The target was a small, largely helical protein sequence from Eubacteriales, annotated as a phosphopantetheine attachment site. The surface addressed by the binder, a nanobody, spanned helices and adjoining loops and mixed hydrophobic side chains with acidic ones.

Target sequence: MEKQSIIDILTDVKDGIDYENEKNLIDDELLDSFDVVAIVGELDETFDIEITMDDMIPENFNSVDAICALVQKLQEA

Starting nanobody: QGQLVESGGGLVQPGGSLRLSCADAGSDLPTIFIGWYRQAPGKERELVARILIFDKLEYADFVKGRFTISRDNAKSTLYLQMNSLKPEDTAMYYCAKLLGVGSNTPELYWGQGTRVTVSA

Computed backbone of the complex, before any changes:
């Protein structure tokens, strides 16, 4: 279950957030720039993908579902 | 990969203006921030302003309203517009960027600095 693995990665970087229900992780500043870069590093390593600066837009990181979609997209590339 | 080159420093009277530039050679790695720090004689280096991921801006409390950070991506250049300069702004000004390296410790890169002197 990629979604749960992604939630585990997010929680490892920053706990205390209801990742299953949150839709504004970036827009509400729940994750700062250091958190996002750490998350990207773990995603790249875990899923063997390469997230680039072009991928780093709020729309891709505002929710777990958006992050899952980004990961799946990059796995199919 | 991490080369930064500052310019634009000089001598200016109180109340004057300067525009600092930082040429950024670029990097394949994600940039956590790029920004300006300064160090006055006998003091520790301190944040002035930085641009974080998603284009968020942070200014130190002492510079809000007087300094403006900006970036020209086409020229790979970071700027600091410094207005209403005070003698206490006298310092070496450094461009700095923090690059993410996956889950590894982020790496901080510094330029050589450009000197700003504000004296009556």
């Amino acid at each position: 279950m990629e979604k749960q693995s992604i939630i585990d990665i997010l929680t490892d970087v920053k706990d205390g957030i209801d990742y299953e229900n949150e839709k504004n992780l970036i827009d509400d500043e729940l994750l700062d720039s250091f958190d996002v870069v750490a998350i990207v590093g773990e995603l790249d390593e875990t899923f063997d993908i390469e997230i680039t600066m072009d991928d780093m837009i709020p729309e891709n990181f505002n929710s777990v579902d958006a992050i899952c979609a980004l990961v799946q997209k990059l796995q199919e590339a | 990969q991490g080369q930064l080159v500052e310019s634009g420093g000089g001598l200016v009277q109180p109340g004057g203006s300067l525009r600092l530039s930082c040429a950024d050679a670029g990097s394949d790695l994600p940039t956590i921030f790029i920004g300006w720090y300064r160090q006055a004689p006998g003091k520790e280096r301190e944040l002035v302003a930085r641009i974080l991921i998603f284009d968020k801006l942070e200014y130190a409390d002492f510079v809000k309203g007087r300094f403006t950070i900006s970036r020209d991506n086409a020229k790979s250049t970071l700027y600091l517009q410094m207005n209403s300069l005070k003698p206490e702004d006298t310092a070496m000004y450094y461009c700095a960027k923090l690059l993410g390296v996956g889950s590894n410790t982020p790496e901080l890169y510094w330029g050589q600095g450009t000197r700003v002197t504000v004296s009556a």

All structures and changes in binding were predicted by a computational model, not measured. Numbering runs sequentially along each chain and follows no antibody scheme.

In the starting complex, the binder's CDR2 laid Leu52, Ile53 and Phe54 across the target's surface around Ser33, Val36 and Met56. From CDR1, Pro30 met the target's Met56, and Ile32 its Phe34 and Val37, while Leu98 of CDR3 also touched that phenylalanine. Each mutant was made from the best design so far and compared with it.

I53H, in CDR2, was disfavored by the calculation. The isoleucine had rested against the target's Ser33, Val36 and Met56, and the histidine mutant could not be placed reliably. A polar ring probably suited this mostly nonpolar patch less well.

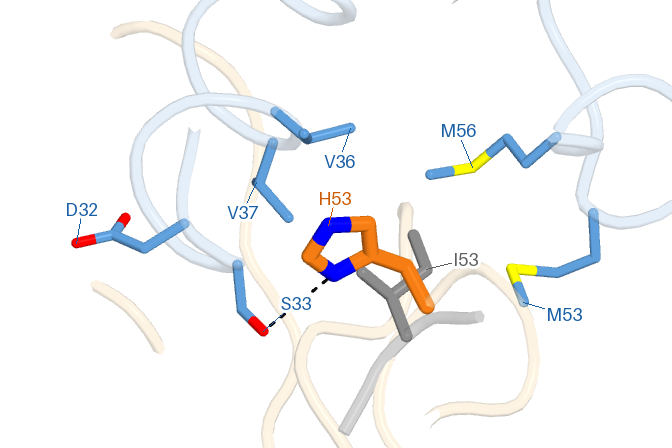
I53H, with the old side chain in gray, the new one in orange, and target residues including Ser33, Val36 and Met56 in blue. Throughout, dashed lines are the polar contacts of just the one model drawn; the text follows the consensus of the predictions, so the two can differ.

Combining F54L and K56R in CDR2 gave a predicted loss. The binder's Phe54 had nestled among the target's Ile26, Val36, Met56, Ile57, Pro58 and Phe61, whereas its Lys56 only grazed the target's Ile26, Glu29 and Leu31. Losing the ring seemed the likelier cause, but the mutant's pose was uncertain and the substitutions were not separated.

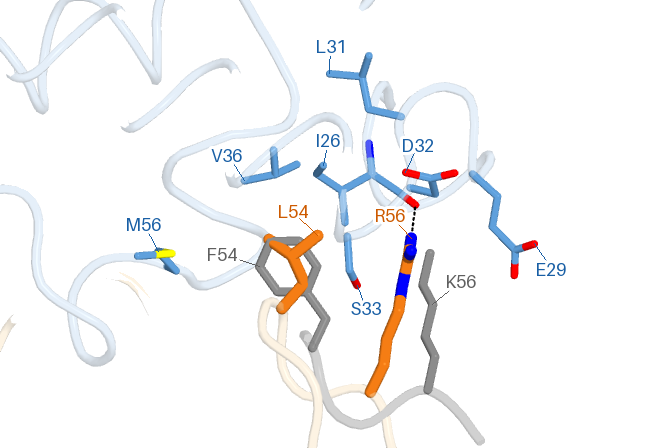
F54L and K56R beside the target's Ile26, Glu29, Leu31, Val36 and Met56.

S103N, in CDR3, left the modelled interaction about the same. The serine had only brushed the target's Glu42 and Glu45, and the asparagine made no lasting contact, so little was apparently at stake. Serine was retained.

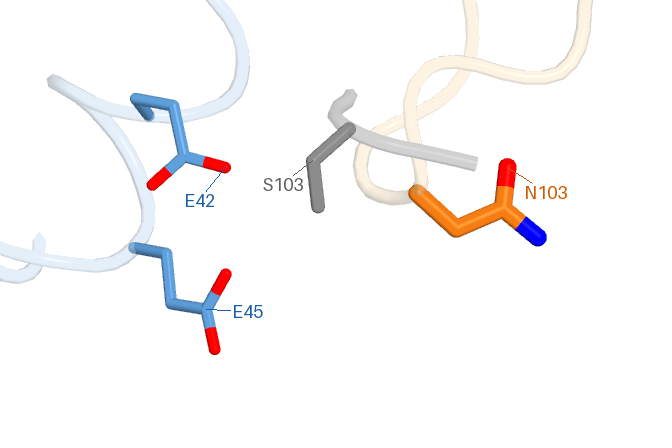
S103N near the target's Glu42 and Glu45.

F54D made the nanobody far less likely to bind, by the model. No dependable complex emerged, but a short, charged side chain in the hydrophobic pocket around the target's Ile26, Val36 and Phe61 would be expected to sacrifice packing and be costly to strip of water.

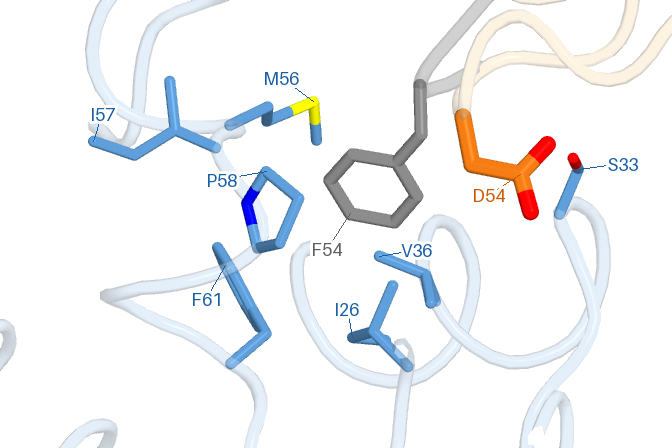
F54D laid onto the earlier design's pose, among the target's Ile26, Val36, Met56 and Phe61.

The predicted effect of L52R, in CDR2, was negative. Leucine had leaned on the target's Ser33, and where the arginine would lie was unresolved. Although the target's Glu29 and Asp32 were nearby, any attraction to them apparently failed to compensate for replacing a compact nonpolar group.

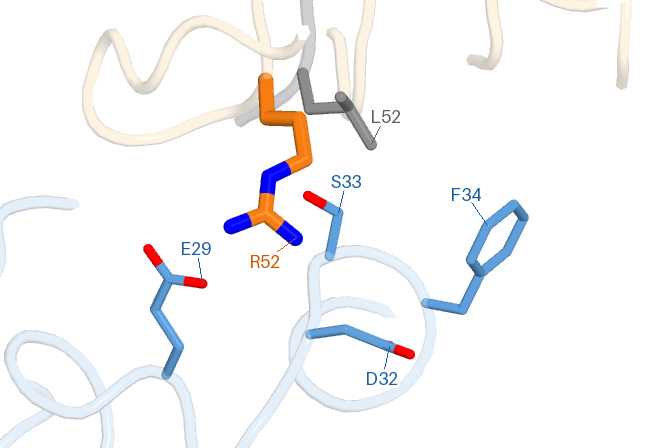
L52R with the target's Glu29, Asp32, Ser33 and Phe34.

With F54I, the modelled interaction became much weaker. The mutant had no well-defined pose to compare with the ring's fit between the target's Val36, Met56 and Phe61. Since isoleucine is also hydrophobic, the result suggested that this pocket depended on phenylalanine's reach and flat shape.

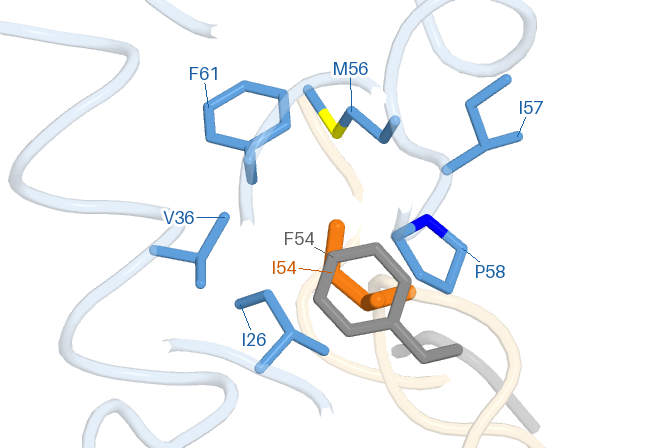
F54I among the target's Ile26, Val36, Met56, Ile57, Pro58 and Phe61.

The double mutant I32E and L52Q was less likely to bind, by the model. The binder's Ile32 had covered the target's Phe34 and Val37, and its Leu52 had touched the target's Ser33. Polar replacements plausibly spoiled that packing, though the new geometry was unclear and neither could be blamed alone.

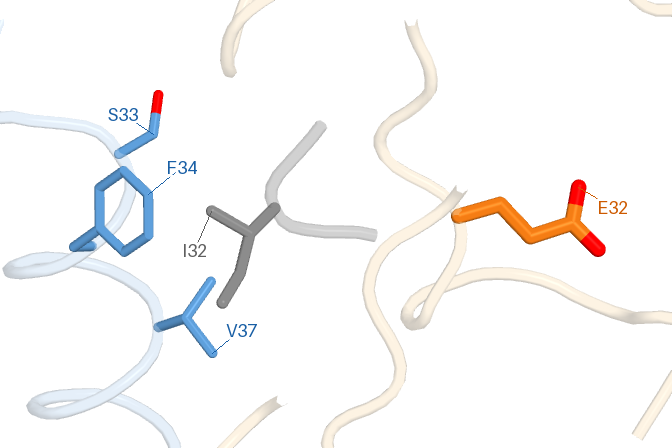
I32E laid onto the earlier design's pose, by the target's Ser33, Phe34 and Val37.

F33P, in CDR1, brought a predicted loss. The binder's Phe33 had made no consistent contact with the target, and the mutant's placement was doubtful, so contacts offered no explanation. Proline may have distorted the backbone beside the binder's Ile32.

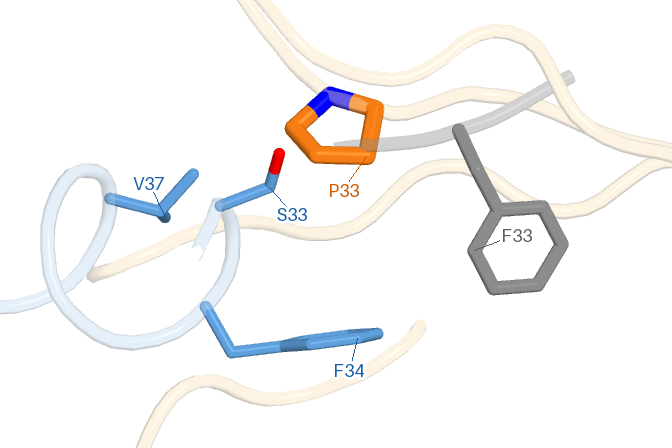
F33P near the target's Ser33, Phe34 and Val37.

P30I, also in CDR1, brought a predicted gain. Proline had lain against the target's Met56, while isoleucine settled against Met53 of the target. A larger aliphatic side chain on a less constrained backbone may have fitted this methionine-rich surface better. This mutant became the best design so far.

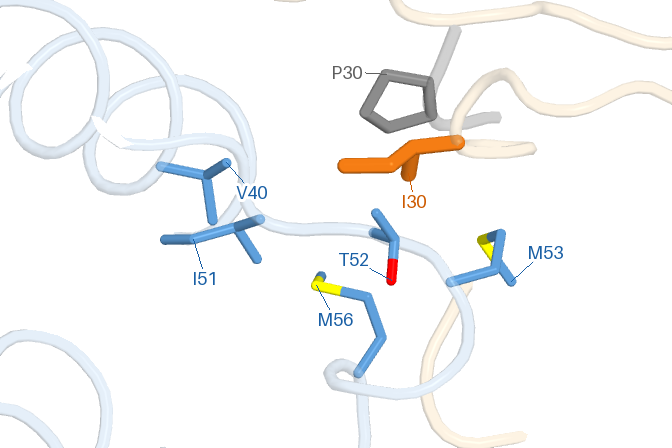
P30I beside the target's Thr52, Met53 and Met56.

The calculation disfavored I53L together with the CDR3 substitution L99V. The binder's Ile53 had by now touched only the target's Ser33 and Val36; leucine kept both, reached the target's Met56 and added a backbone hydrogen bond to Ser33. Neither residue at binder position 99 engaged the target steadily. Elsewhere, the binder's Ile32 traded the target's Phe34 for Met53, and its Phe33 met the target's Ser33 and Phe34, but its Leu52 and Phe54 lost the target's Ser33 and Phe61, respectively. This rearrangement may have cost more than it returned, and the pair was dropped.

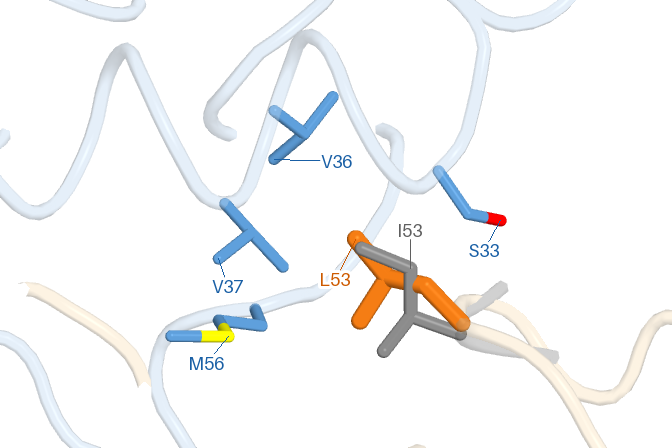
I53L with the target's Ser33, Val36, Val37 and Met56.

I53L together with the CDR3 substitution N104F strengthened the modelled interaction. Leucine again formed the backbone hydrogen bond to the target's Ser33 and packed against Ser33, Val36, Met53 and Met56. The new phenylalanine skimmed the target's Gly41, where asparagine had held no contact, and the binder's Phe33 gained the target's Phe34. Broader nonpolar coverage was a plausible reason, although neither substitution was tested alone. Both were carried forward.

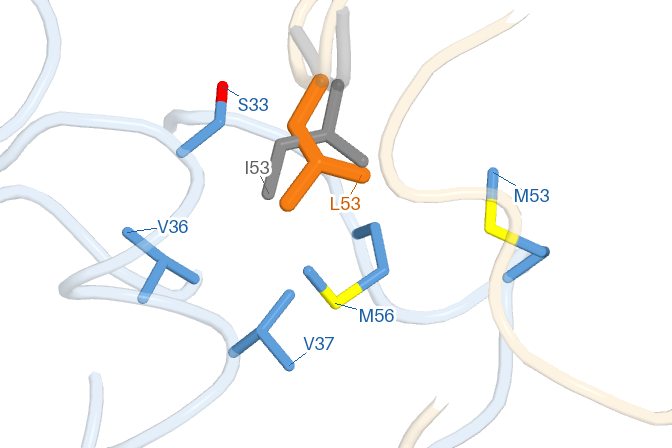
I53L with the target's Ser33, Val36, Val37, Met53 and Met56.

A large predicted loss followed from F54S. The model found no convincing arrangement, and a small, polar serine presumably left empty the pocket that the ring had filled between the target's Ile26, Pro58 and Phe61.

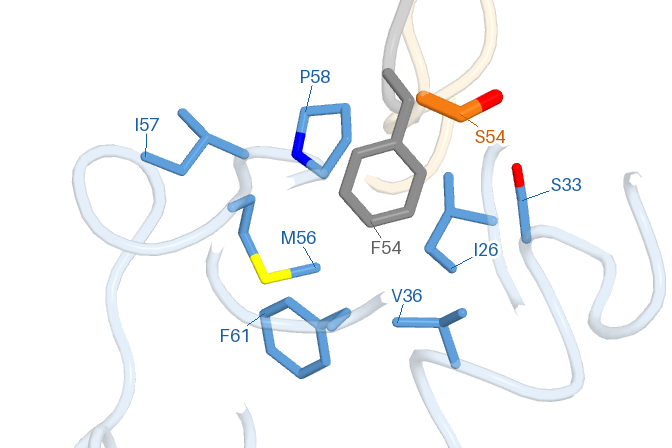
F54S laid onto the earlier design's pose, among the target's Ile26, Val36, Pro58 and Phe61.

L53W was strongly disfavored by the calculation. Leucine had fitted against the target's Ser33, Val36, Met53 and Met56, and the tryptophan mutant lacked a trustworthy pose. The indole was probably too bulky for that space.

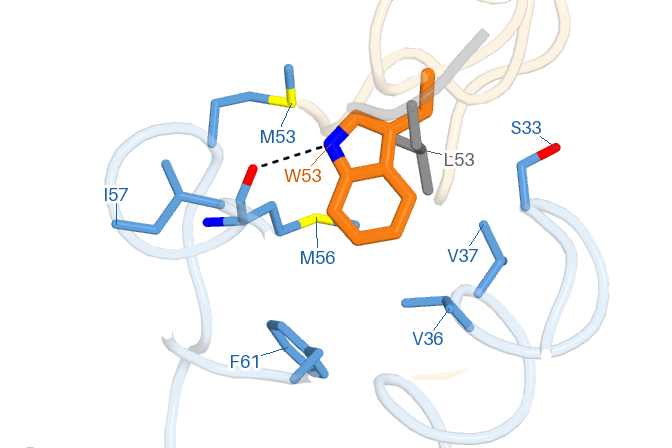
L53W among the target's Ser33, Val36, Met53, Met56 and Phe61.

For I32L with L53Q, the predicted effect was strongly negative. One substitution reshaped the side chain covering the target's Phe34 and Val37, and the other put an amide where leucine had met the target's Val36 and methionines. The added polarity was a reasonable suspect, given I53H, but an uncertain structure and paired changes left the cause open.

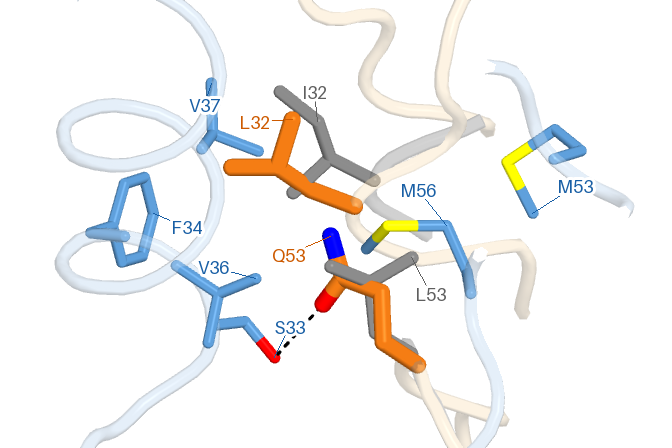
L53Q and I32L beside the target's Phe34, Val36, Val37, Met53 and Met56.

G100K, in CDR3, made the nanobody more likely to bind, by the model. Glycine had no stable partner, whereas lysine lay along the target's Val37 and formed a salt bridge with its Asp44. Lysine's hydrocarbon stem and charged tip seemed well matched to this boundary between nonpolar and acidic surface. The binder's Ser103 also gained packing against the target's Gly41 and a hydrogen bond to its Glu45, and the binder's Leu52 reached the target's Phe34. The substitution was kept.

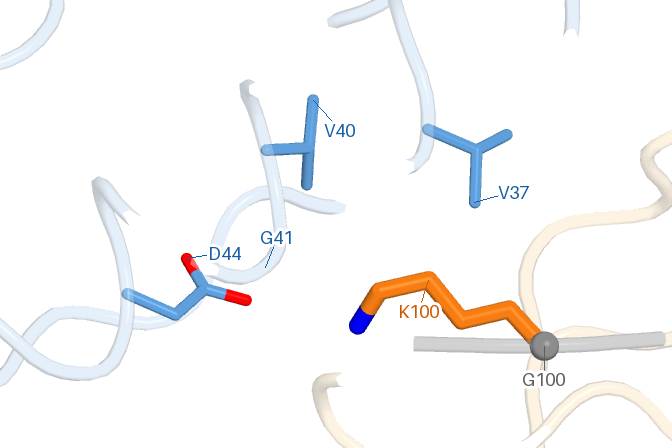
G100K with the target's Val37, Val40, Gly41 and Asp44.

L99V on its own weakened the modelled interaction. Neither side chain held a contact with the target, yet the binder's Leu52 lost the target's Phe34, and its Ser103 lost both packing and hydrogen bonding with the target's Glu45. Leucine may have supported the shape of CDR3, which would also fit the earlier result for I53L with L99V. It stayed in place.

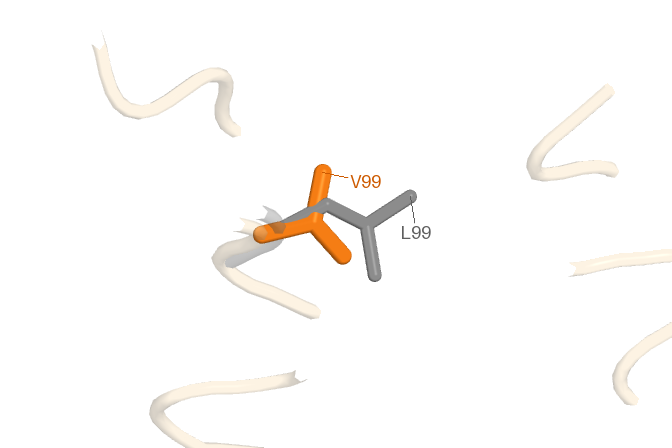
L99V in the binder, with no target residue close enough to be drawn.

The best design overall carried P30I, I53L, G100K and N104F. It showed a large predicted gain over the start, and its interface was modelled with confidence.

Final nanobody: QGQLVESGGGLVQPGGSLRLSCADAGSDLITIFIGWYRQAPGKERELVARILLFDKLEYADFVKGRFTISRDNAKSTLYLQMNSLKPEDTAMYYCAKLLKVGSFTPELYWGQGTRVTVSA

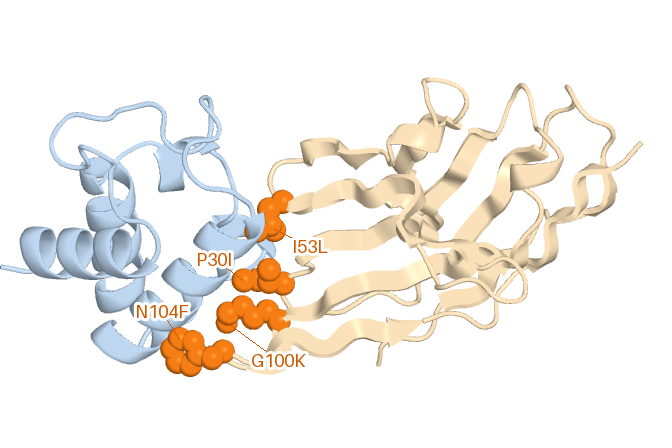
The whole final complex, with the target in pale blue, the binder in pale orange and the side chains that differ from the start as orange spheres.

The predictions favored a hydrophobic core built on the binder's CDR2: phenylalanine at position 54 for the pocket lined by the target's Ile26, Val36, Met56, Ile57, Pro58 and Phe61, a medium-sized aliphatic residue such as leucine at 53, and leucine at 52. In CDR1, they favored Ile30 against the target's Thr52, Met53 and Met56, with the binder's Ile32 and Phe33 covering the target's Phe34. Toward the acidic end of the site, they favored a CDR3 lysine at position 100 reaching the target's Asp44, accompanied in the best design by the binder's Ser103 and Phe104 over the target's Gly41 and Glu45. They argued against smaller or polar replacements for the binder's Phe54, polar or bulky residues at 53, arginine at 52, and polar residues at 32 and 52 together. They also disfavored proline at 33 and valine at 99, binder positions that appeared to matter even when they made no steady contact with the target.